Designing a Minibinder Against Shikimate Kinase

The target was shikimate kinase from Chloroflexota.

Target sequence: MGQNIYLTGFSCTGKTTVGKLMSKKNGLTFIDLDEEIELSEHESIPNIFSNLGEEYFRGVETLVLEEASLNEKSVISTGGGLPTIARNRKIMNKTGVVILLTASAETIFNRLNQEMREFGRESYRPVIDQNSDKLQGIIQVLKSRESSYQLADICIDTENKTPDQISDEIIEELFSE

Starting binder sequence: MRREREEAEARLLQLAERLREALRRGDDPALDELLKLFVHVQGYVFKSDDDEDDPDEDELLREMTEVWKAVKEYRRRR

The two are predicted to dock like this:
């Protein structure tokens, strides 16, 4: 029985970093769905939103997720909005275990600011700015998604933990019971 | 609500058939235009808030995913 492990949660909660580490340490395949979407479309996610819109993006996201779900024993990092779509939750629940990674809104805000300084081209985010209004935007989005995120099988708080600690905690939860 | 969803599903099935026809002919402009509309309509159909299992929707999504993959593979090779 080859069950997949889905990492969910808001941007900058460490899904990709933890997912890569966990996969490497446990001999699992790692899949980054956002990268798969970009490869499939031959476009960056910001450009997909700008040129084709969010509804198109969600359509591709579900198709890419369905294809990825056919794998076995994979760690799959998902985009922050993916769990808000009921079809996506159904796919994940039928094909694996869903793990929510959480961090405080302030921690997410600080990590997004660092990412913007480092790469620049990820600056187009609907709720992100350097001022306090952007932090309130993050708080509101987290609140609006809370009911969708809390449907996960396991919730891991990432606050003040290293990727290694988070990876080990996930593995411990999966083999508990 | 029910009627809008049924109309969208019918439109999606029609788009899938048109994509299959364009694939058979190798009609690149038709594939490009139809694929964008197909993905958009597919996203709408499967954006349900209903978490209940529906085997008919599961089967439809698998079929739509197969059509989408076939177009992607064709475009990758050209």
């Amino acid at each position: 029985m080859g069950q997949n492990i889905y990492l969910t949660g808001f941007s900058c909660t460490g899904k990709t970093t933890v997912g890569k580490l966990m996969s490497k340490k446990n001999g699992l395949t790692f899949i980054d769905l956002d990268e798969e979407i970009e490869l499939s479309e031959h476009e960056s996610i910001p450009n997909i939103f700008s040129n084709l819109g969010e509804e198109y993006f969600r359509g591709v996201e579900t198709l890419v997720l369905e294809e990825a779900s056919l794998n076995e024993k994979s760690v799959i990092s998902t985009g922050g909005g993916l769990p808000t779509i009921a079809r996506n939750r159904k796919i994940m629940n039928k094909t694996g275990v869903v793990i929510l990674l959480t961090a405080s809104a302030e921690t997410i805000f600080n990590r997004l600011n660092q990412e913007m300084r480092e790469f620049g081209r990820e600056s187009y985010r609907p709720v992100i700015d350097q001022n306090s209004d952007k932090l309130q935007g993050i708080i509101q989005v987290l609140k609006s998604r809370e009911s969708s995120y809390q449907l996960a099988d396991i919730c891991i708080d990432t606050e003040n933990k290293t990727p290694d600690q988070i990876s080990d905690e996930i593995i411990e939860e999966l083999f508990s019971e | 609500m029910r009627r809008e969803r049924e109309e969208a599903e019918a439109r999606l099935l029609q788009l899938a058939e048109r994509l299959r026809e364009a694939l058979r002919r190798g009609d690149d402009p038709a594939l490009d235009e139809l694929l964008k509309l197909f993905v958009h309509v597919q996203g709408y159909v499967f954006k349900s808030d209903d978490d209940e299992d529906d085997p008919d929707e599961d089967e439809l999504l698998r079929e739509m995913t197969e059509v989408w993959k076939a177009v992607k593979e064709y475009r990758r090779r050209r």

Every structure and binding outcome described here was computed, and none was measured.

The first mutant was Trp68→His. In the binder's third helix, Trp68 lay against the target's Ser40, Leu63 and Val64. Set against the starting design, the mutant was predicted to bind less well and was discarded. His68 reached only Leu63, suggesting that its smaller, more polar ring covered too little of this largely nonpolar patch.

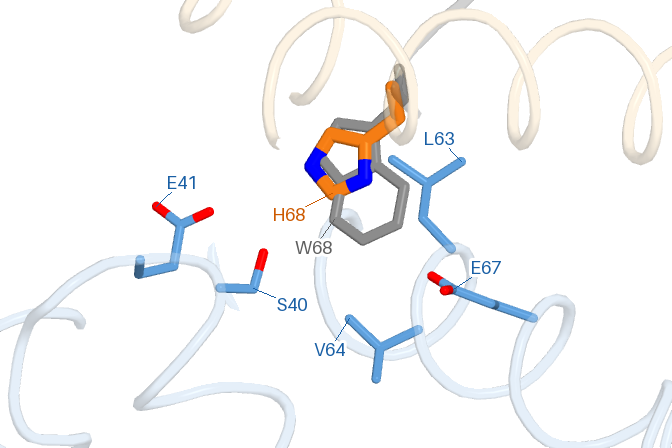
Trp68→His near target Ser40, Leu63 and Val64, with the old side chain gray, the new one orange and target residues blue. Here and below, any dashes link polar atoms that lie close in one sampled model; the text follows the consensus of the predictions, so the two can differ.

Asp51→Glu + Trp68→Met paired the same helix position with a loop residue, Asp51, that formed a salt bridge to the target's Arg89. The predicted binding outlook was strongly negative. No reliable bound arrangement emerged, so there were no new contacts to interpret. Removing the broad indole ring may again have been costly, but the two mutations could not be judged separately.

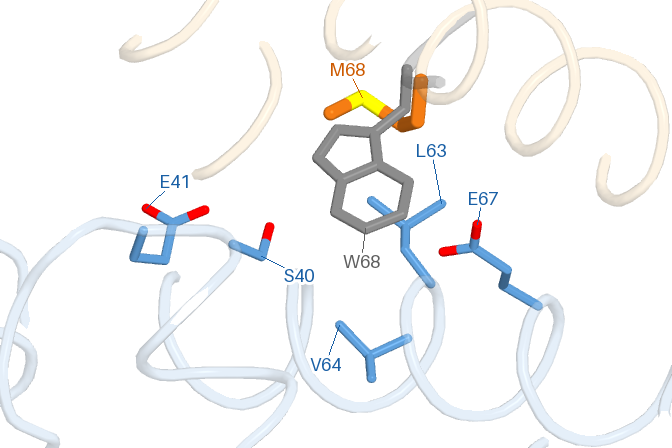
Trp68→Met, laid onto the earlier design's pose, near target Ser40, Leu63 and Val64.

In Val39→Pro + Glu52→Asp, the binder gave up a second-helix valine that rested on the target's Tyr56, Gly59 and Val60, and a loop glutamate with a backbone hydrogen bond to the target's Lys90. The computed result was a large setback. Both replacements kept those contacts, although binder Gln42 lost its hydrogen bond to the backbone of target Gly59, and the Asp51 salt bridge disappeared. Proline lacks the amide hydrogen that a helix needs, so helix strain was a plausible, unproven cause.

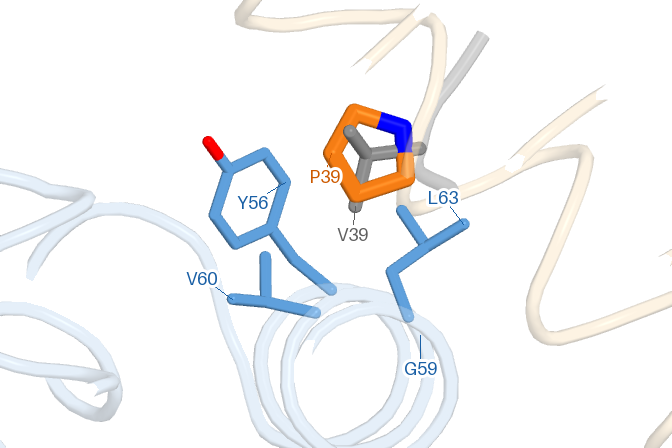
Val39→Pro beside target Tyr56, Gly59, Val60 and Leu63.

Glu57→Asp + Trp68→Asn altered the third helix, where Glu57 formed salt bridges with the target's Arg87 and Lys90 and Trp68 covered the patch around Leu63. The predicted verdict was a severely impaired binder. Asp57 retained only Lys90, and Asn68 only Leu63. Either shortening could have contributed, but every mutant lacking Trp68 had now fared worse, consistent with a need for a large nonpolar surface there.

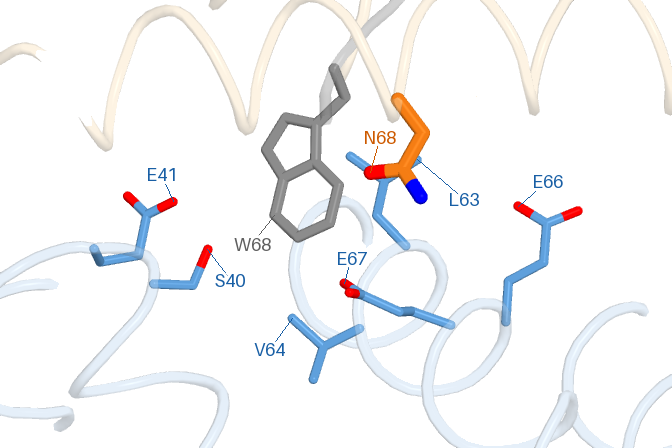
Trp68→Asn near target Ser40, Leu63 and Val64.

Val39→Ile added a carbon to the binder side chain facing the target's Tyr56, Gly59 and Val60. This mutant was predicted to engage the target more tightly than the starting design, and it became the incumbent, the design on which further mutations were made. Ile39 kept the same partners, while binder Lys36 gained contact with Tyr56 and Trp68 exchanged target Ser40 for Glu67. Glycine leaves a hollow on a helix surface, and isoleucine probably filled the space over Gly59 more completely.

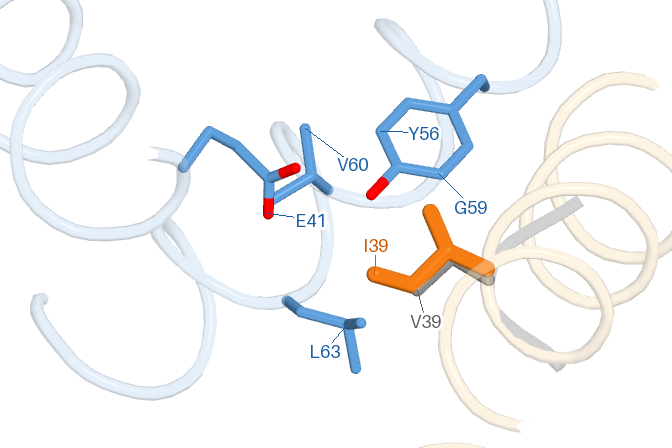
Val39→Ile against target Tyr56, Gly59 and Val60.

Lys69→Met changed a third-helix residue that only grazed the target's Glu67 and Leu70 in the incumbent. Relative to that design, the mutant was expected to bind better, and it was carried forward with Ile39. Met69 settled against both target residues. A flexible, uncharged side chain probably suited the leucine and the aliphatic stem of the glutamate better than a lysine whose charge formed no salt bridge.

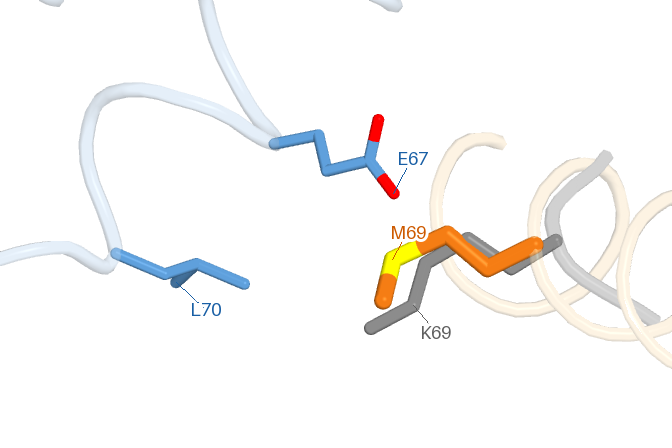
Lys69→Met beside target Glu67 and Leu70.

Lys36→Arg + Arg62→Gln replaced a second-helix lysine lying on the target's Tyr56 and a third-helix arginine paired with the target's Glu66. Compared with the incumbent, its modelled binding was inferior. Arg36 still lay on Tyr56, but Gln62 scarcely reached Glu66, and binder His40 lost its hydrogen bond to target Glu55. The missing charge pair may have mattered, though neither mutation was tested alone.

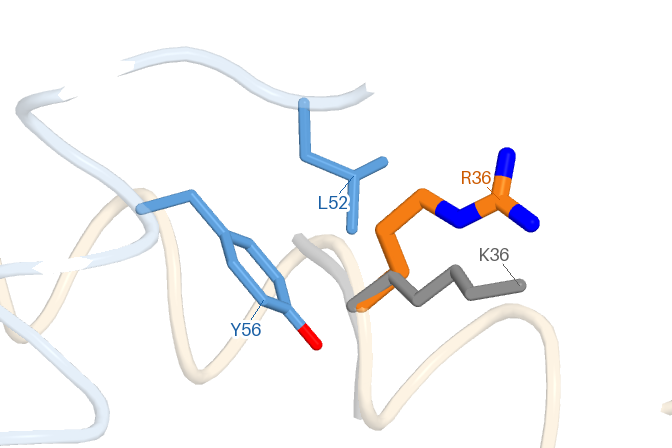
Lys36→Arg near target Leu52 and Tyr56.

His40→Gln addressed that hydrogen bond between the binder's second helix and the target's Glu55. The computed outlook was neutral, and the incumbent stayed. Gln40 made only glancing contact with Glu55 and Tyr56. The bond apparently contributed little, as is common at surfaces where water offers competing partners.

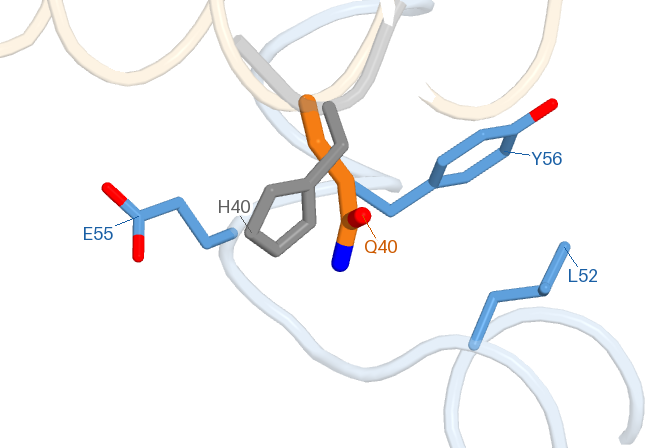
His40→Gln near target Leu52, Glu55 and Tyr56.

Glu52→Gln removed the charge from the loop residue with a backbone hydrogen bond to the target's Lys90. In the predictions this amounted to a neutral change, and it was not retained. Gln52 kept the bond, as would be expected of an interaction that did not rely on the binder's carboxylate.

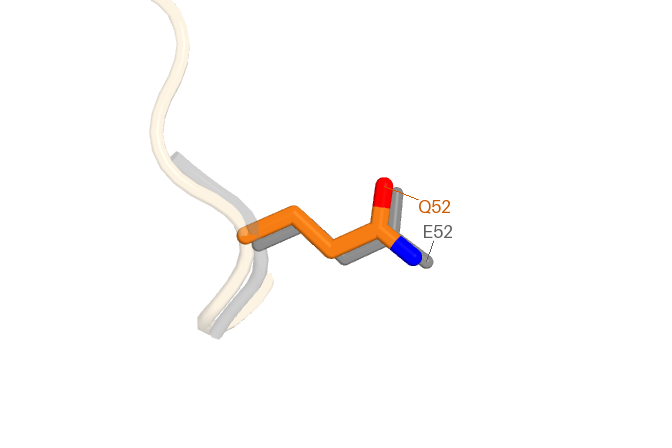
Glu52→Gln, with no target residue close enough to be drawn.

Asp49→Phe put an aromatic ring in the binder's loop, where the aspartate merely brushed the target's Ala86. The verdict from modelling was a greatly impaired binder. Phe49 found no stable partner, and the neighboring Asp51 lost its salt bridge to target Arg89. The mutation probably left a hydrophobic ring exposed while removing negative charge near a basic surface, and it may also have disturbed the loop's shape.

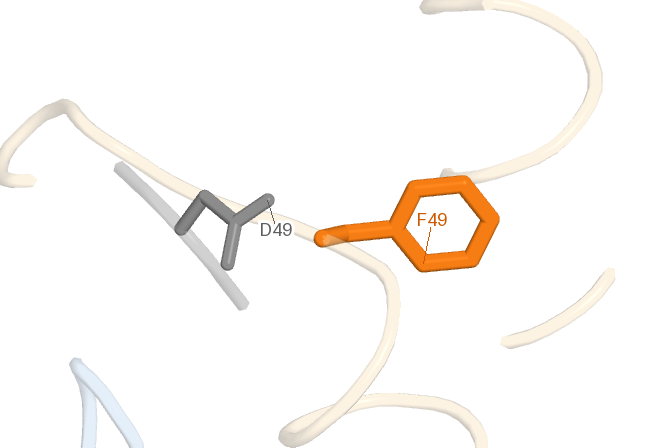
Asp49→Phe, with the old binder laid onto the new pose and no target residue close enough to be drawn.

Lys47→Arg + Thr65→Ser involved a second-helix lysine loosely adjacent to the target's Glu54, Glu55 and Ile85, and a third-helix threonine resting on the target's Glu66. The binder bearing both was predicted to hold the target less tightly than the incumbent. Arg47 gained a salt bridge to Glu55, binder His40 lost its hydrogen bond to that residue, and Ser65 stayed on Glu66. These contacts did not explain the decline, but they showed that a new salt bridge need not bring a net gain.

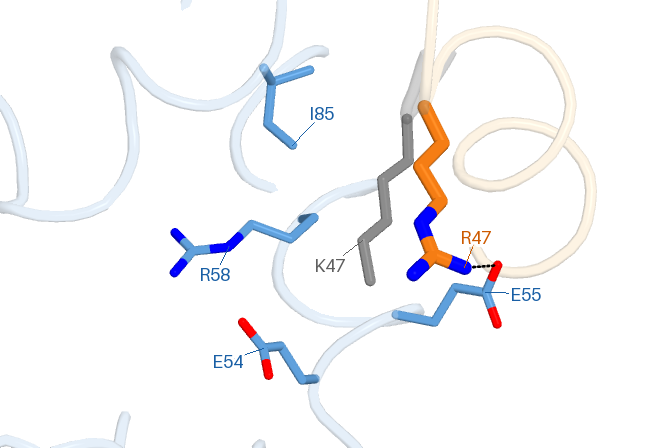
Lys47→Arg near target Glu54, Glu55, Arg58 and Ile85.

Arg62→Tyr exchanged the binder's salt-bridge partner for target Glu66 for a neutral aromatic residue. It was expected to bind about as well as the incumbent, which remained in place. Tyr62 lightly touched Glu66 and Leu70, and binder Thr65 gained contact with target Glu67. The salt bridge thus seemed dispensable, at least when another large side chain took the position.

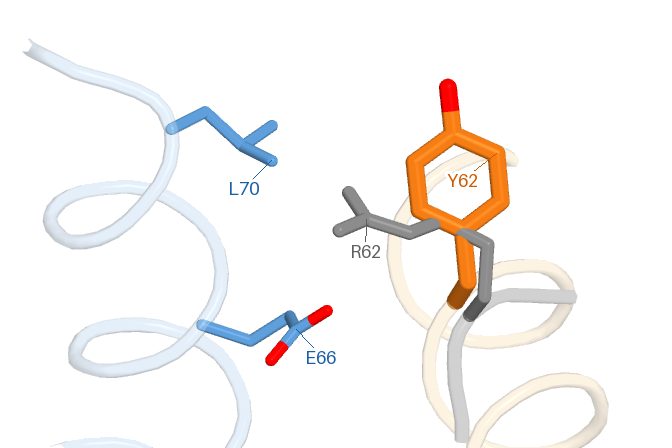
Arg62→Tyr near target Glu66 and Leu70.

Lys36→Met + Asp50→Ala neutralized the binder lysine on target Tyr56 and a loop aspartate at the fringe of target Ala86 and Lys90. Set against the incumbent, the mutant proved inferior in predicted binding. Met36 moved to target Leu52, Ala50 remained peripheral, and the His40 hydrogen bond and Asp51 salt bridge were lost. Leaving Tyr56 or making the loop less acidic could each have been responsible.

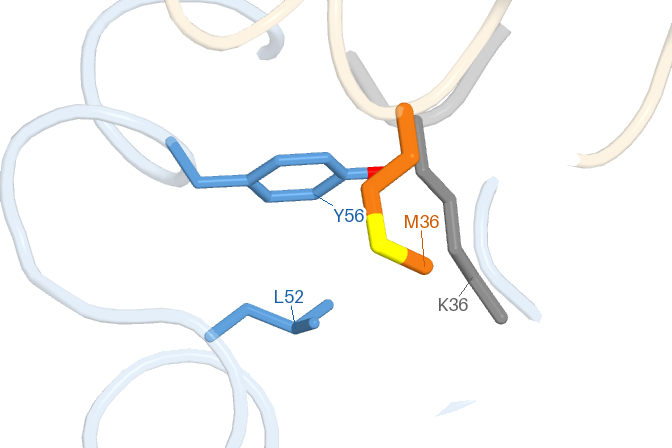
Lys36→Met near target Leu52 and Tyr56.

Arg62→Glu reversed the charge of the binder residue paired with the target's Glu66. The predicted outlook was negative. Glu62 made little contact with Glu66, and salt bridges gained elsewhere, from binder Lys47 to target Glu55 and binder Glu57 to target Arg87, did not compensate. Since tyrosine had been tolerated, repulsion between carboxylates was a likelier explanation than loss of the original bridge alone.

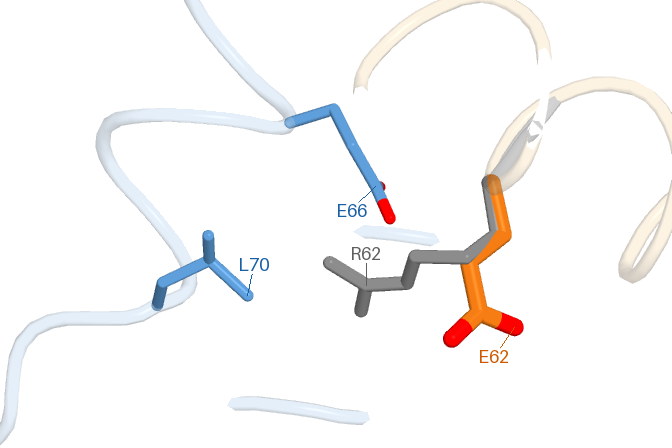
Arg62→Glu near target Glu66 and Leu70.

Ile39→Phe enlarged the binder side chain seated on the target's Tyr56, Gly59 and Val60. The calculations recorded a setback. Phe39 kept those partners and also reached Leu63, but binder Leu61 lost target Thr62, and Asp51 and Glu52 lost their links to target Arg89 and Lys90. The ring was probably too bulky for a site that accommodated isoleucine, shifting the binder enough to disturb distant contacts.

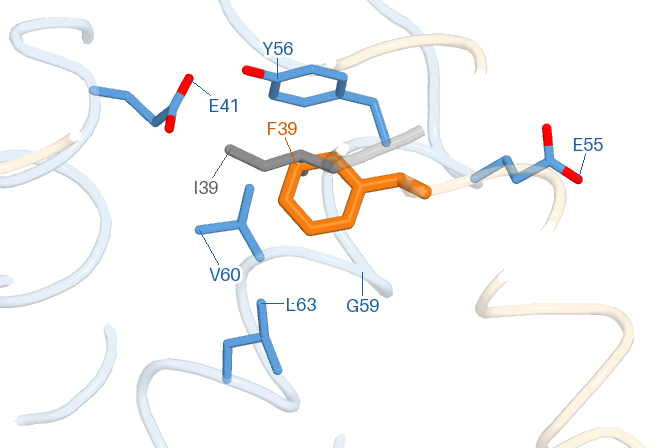
Ile39→Phe against target Tyr56, Gly59, Val60 and Leu63.

Glu52→Ala trimmed the loop residue with the backbone hydrogen bond to target Lys90 down to a methyl group. The predicted verdict was an equivalent binder, and the incumbent was kept. Ala52 preserved the bond and touched target Ala86, again suggesting that the side chain mattered little. The His40 hydrogen bond and Asp51 salt bridge vanished without an evident net cost, so their loss was probably not enough to explain earlier declines.

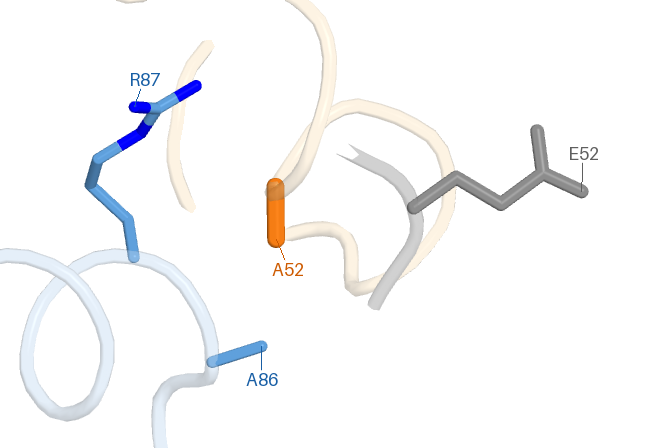
Glu52→Ala near target Ala86 and Arg87, with the old binder laid onto the new pose.

Tyr44→His + Phe46→Leu replaced aromatic residues in the binder's second helix that lay on the target's Glu55 and Arg87, respectively. The mutant was predicted to engage the target about as tightly as the incumbent and was not adopted. His44 hydrogen-bonded to Glu55, while Leu46 contacted target Thr62, Ile85 and Arg87. The new contacts may simply have offset the surface lost with the larger rings.

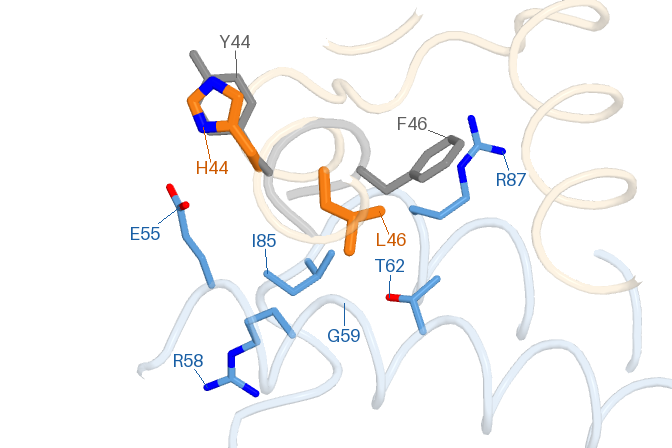
Tyr44→His + Phe46→Leu near target Glu55, Thr62, Ile85 and Arg87.

Asp49→Glu + Glu57→Leu changed a loop residue and a third-helix residue that, in the incumbent, only skimmed the target's Ala86 and Arg87, respectively. Relative to the incumbent, the mutant was expected to bind better, and both mutations were kept. Glu49 lay against target Arg87 and Lys90 and formed salt bridges with both, whereas Leu57 stayed at the margin of Arg87. The extra methylene probably brought the carboxylate within reach of these basic residues, although the leucine, which favors helices, may also have helped.

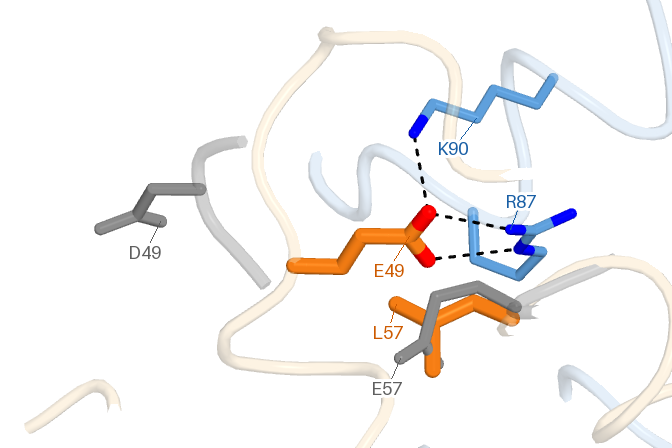
Asp49→Glu + Glu57→Leu near target Arg87 and Lys90, with the old binder laid onto the new pose.

The best design overall therefore carried Val39→Ile + Asp49→Glu + Glu57→Leu + Lys69→Met. Its interface was modelled with confidence, and its predicted binding was far better than that of the starting design.

Final binder sequence: MRREREEAEARLLQLAERLREALRRGDDPALDELLKLFIHVQGYVFKSEDDEDDPDLDELLREMTEVWMAVKEYRRRR

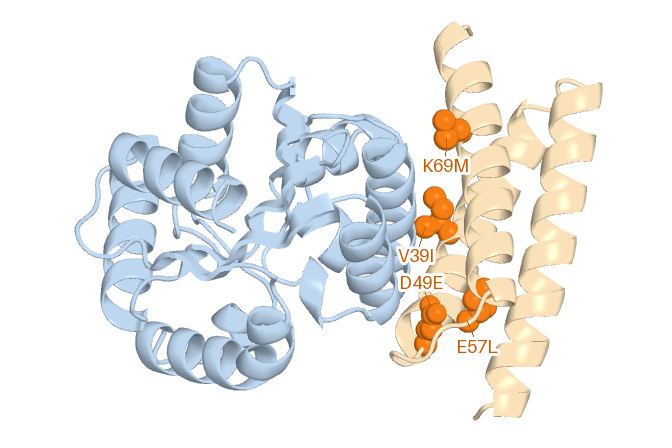
The final complex, with the target pale blue, the binder pale orange and side chains that differ from the start as orange spheres.

The predictions favored close nonpolar packing along the target helix running from Tyr56 to Leu70. Binder position 39 did best with isoleucine over target Tyr56, Gly59 and Val60, position 68 with tryptophan over Leu63 and Val64, and position 69 with methionine beside Glu67. Binder Gln42 on target Gly59 and Leu63, and binder Leu61 against Thr62, Glu66, Arg87 and Ile91, completed this surface, although neither was mutated.

They also favored acidic side chains opposite the target's basic patch, with binder Glu49 reaching Arg87 and Lys90, Asp51 reaching Arg89, and Asp58 reaching Arg87 and Lys94. Binder positions 40 and 52 tolerated substitution, and position 62 accepted arginine or tyrosine. The features to avoid, on these predictions, were a smaller residue at 68, an aromatic ring at 39 or 49, a negative charge at 62 facing target Glu66, and probably proline within the second helix.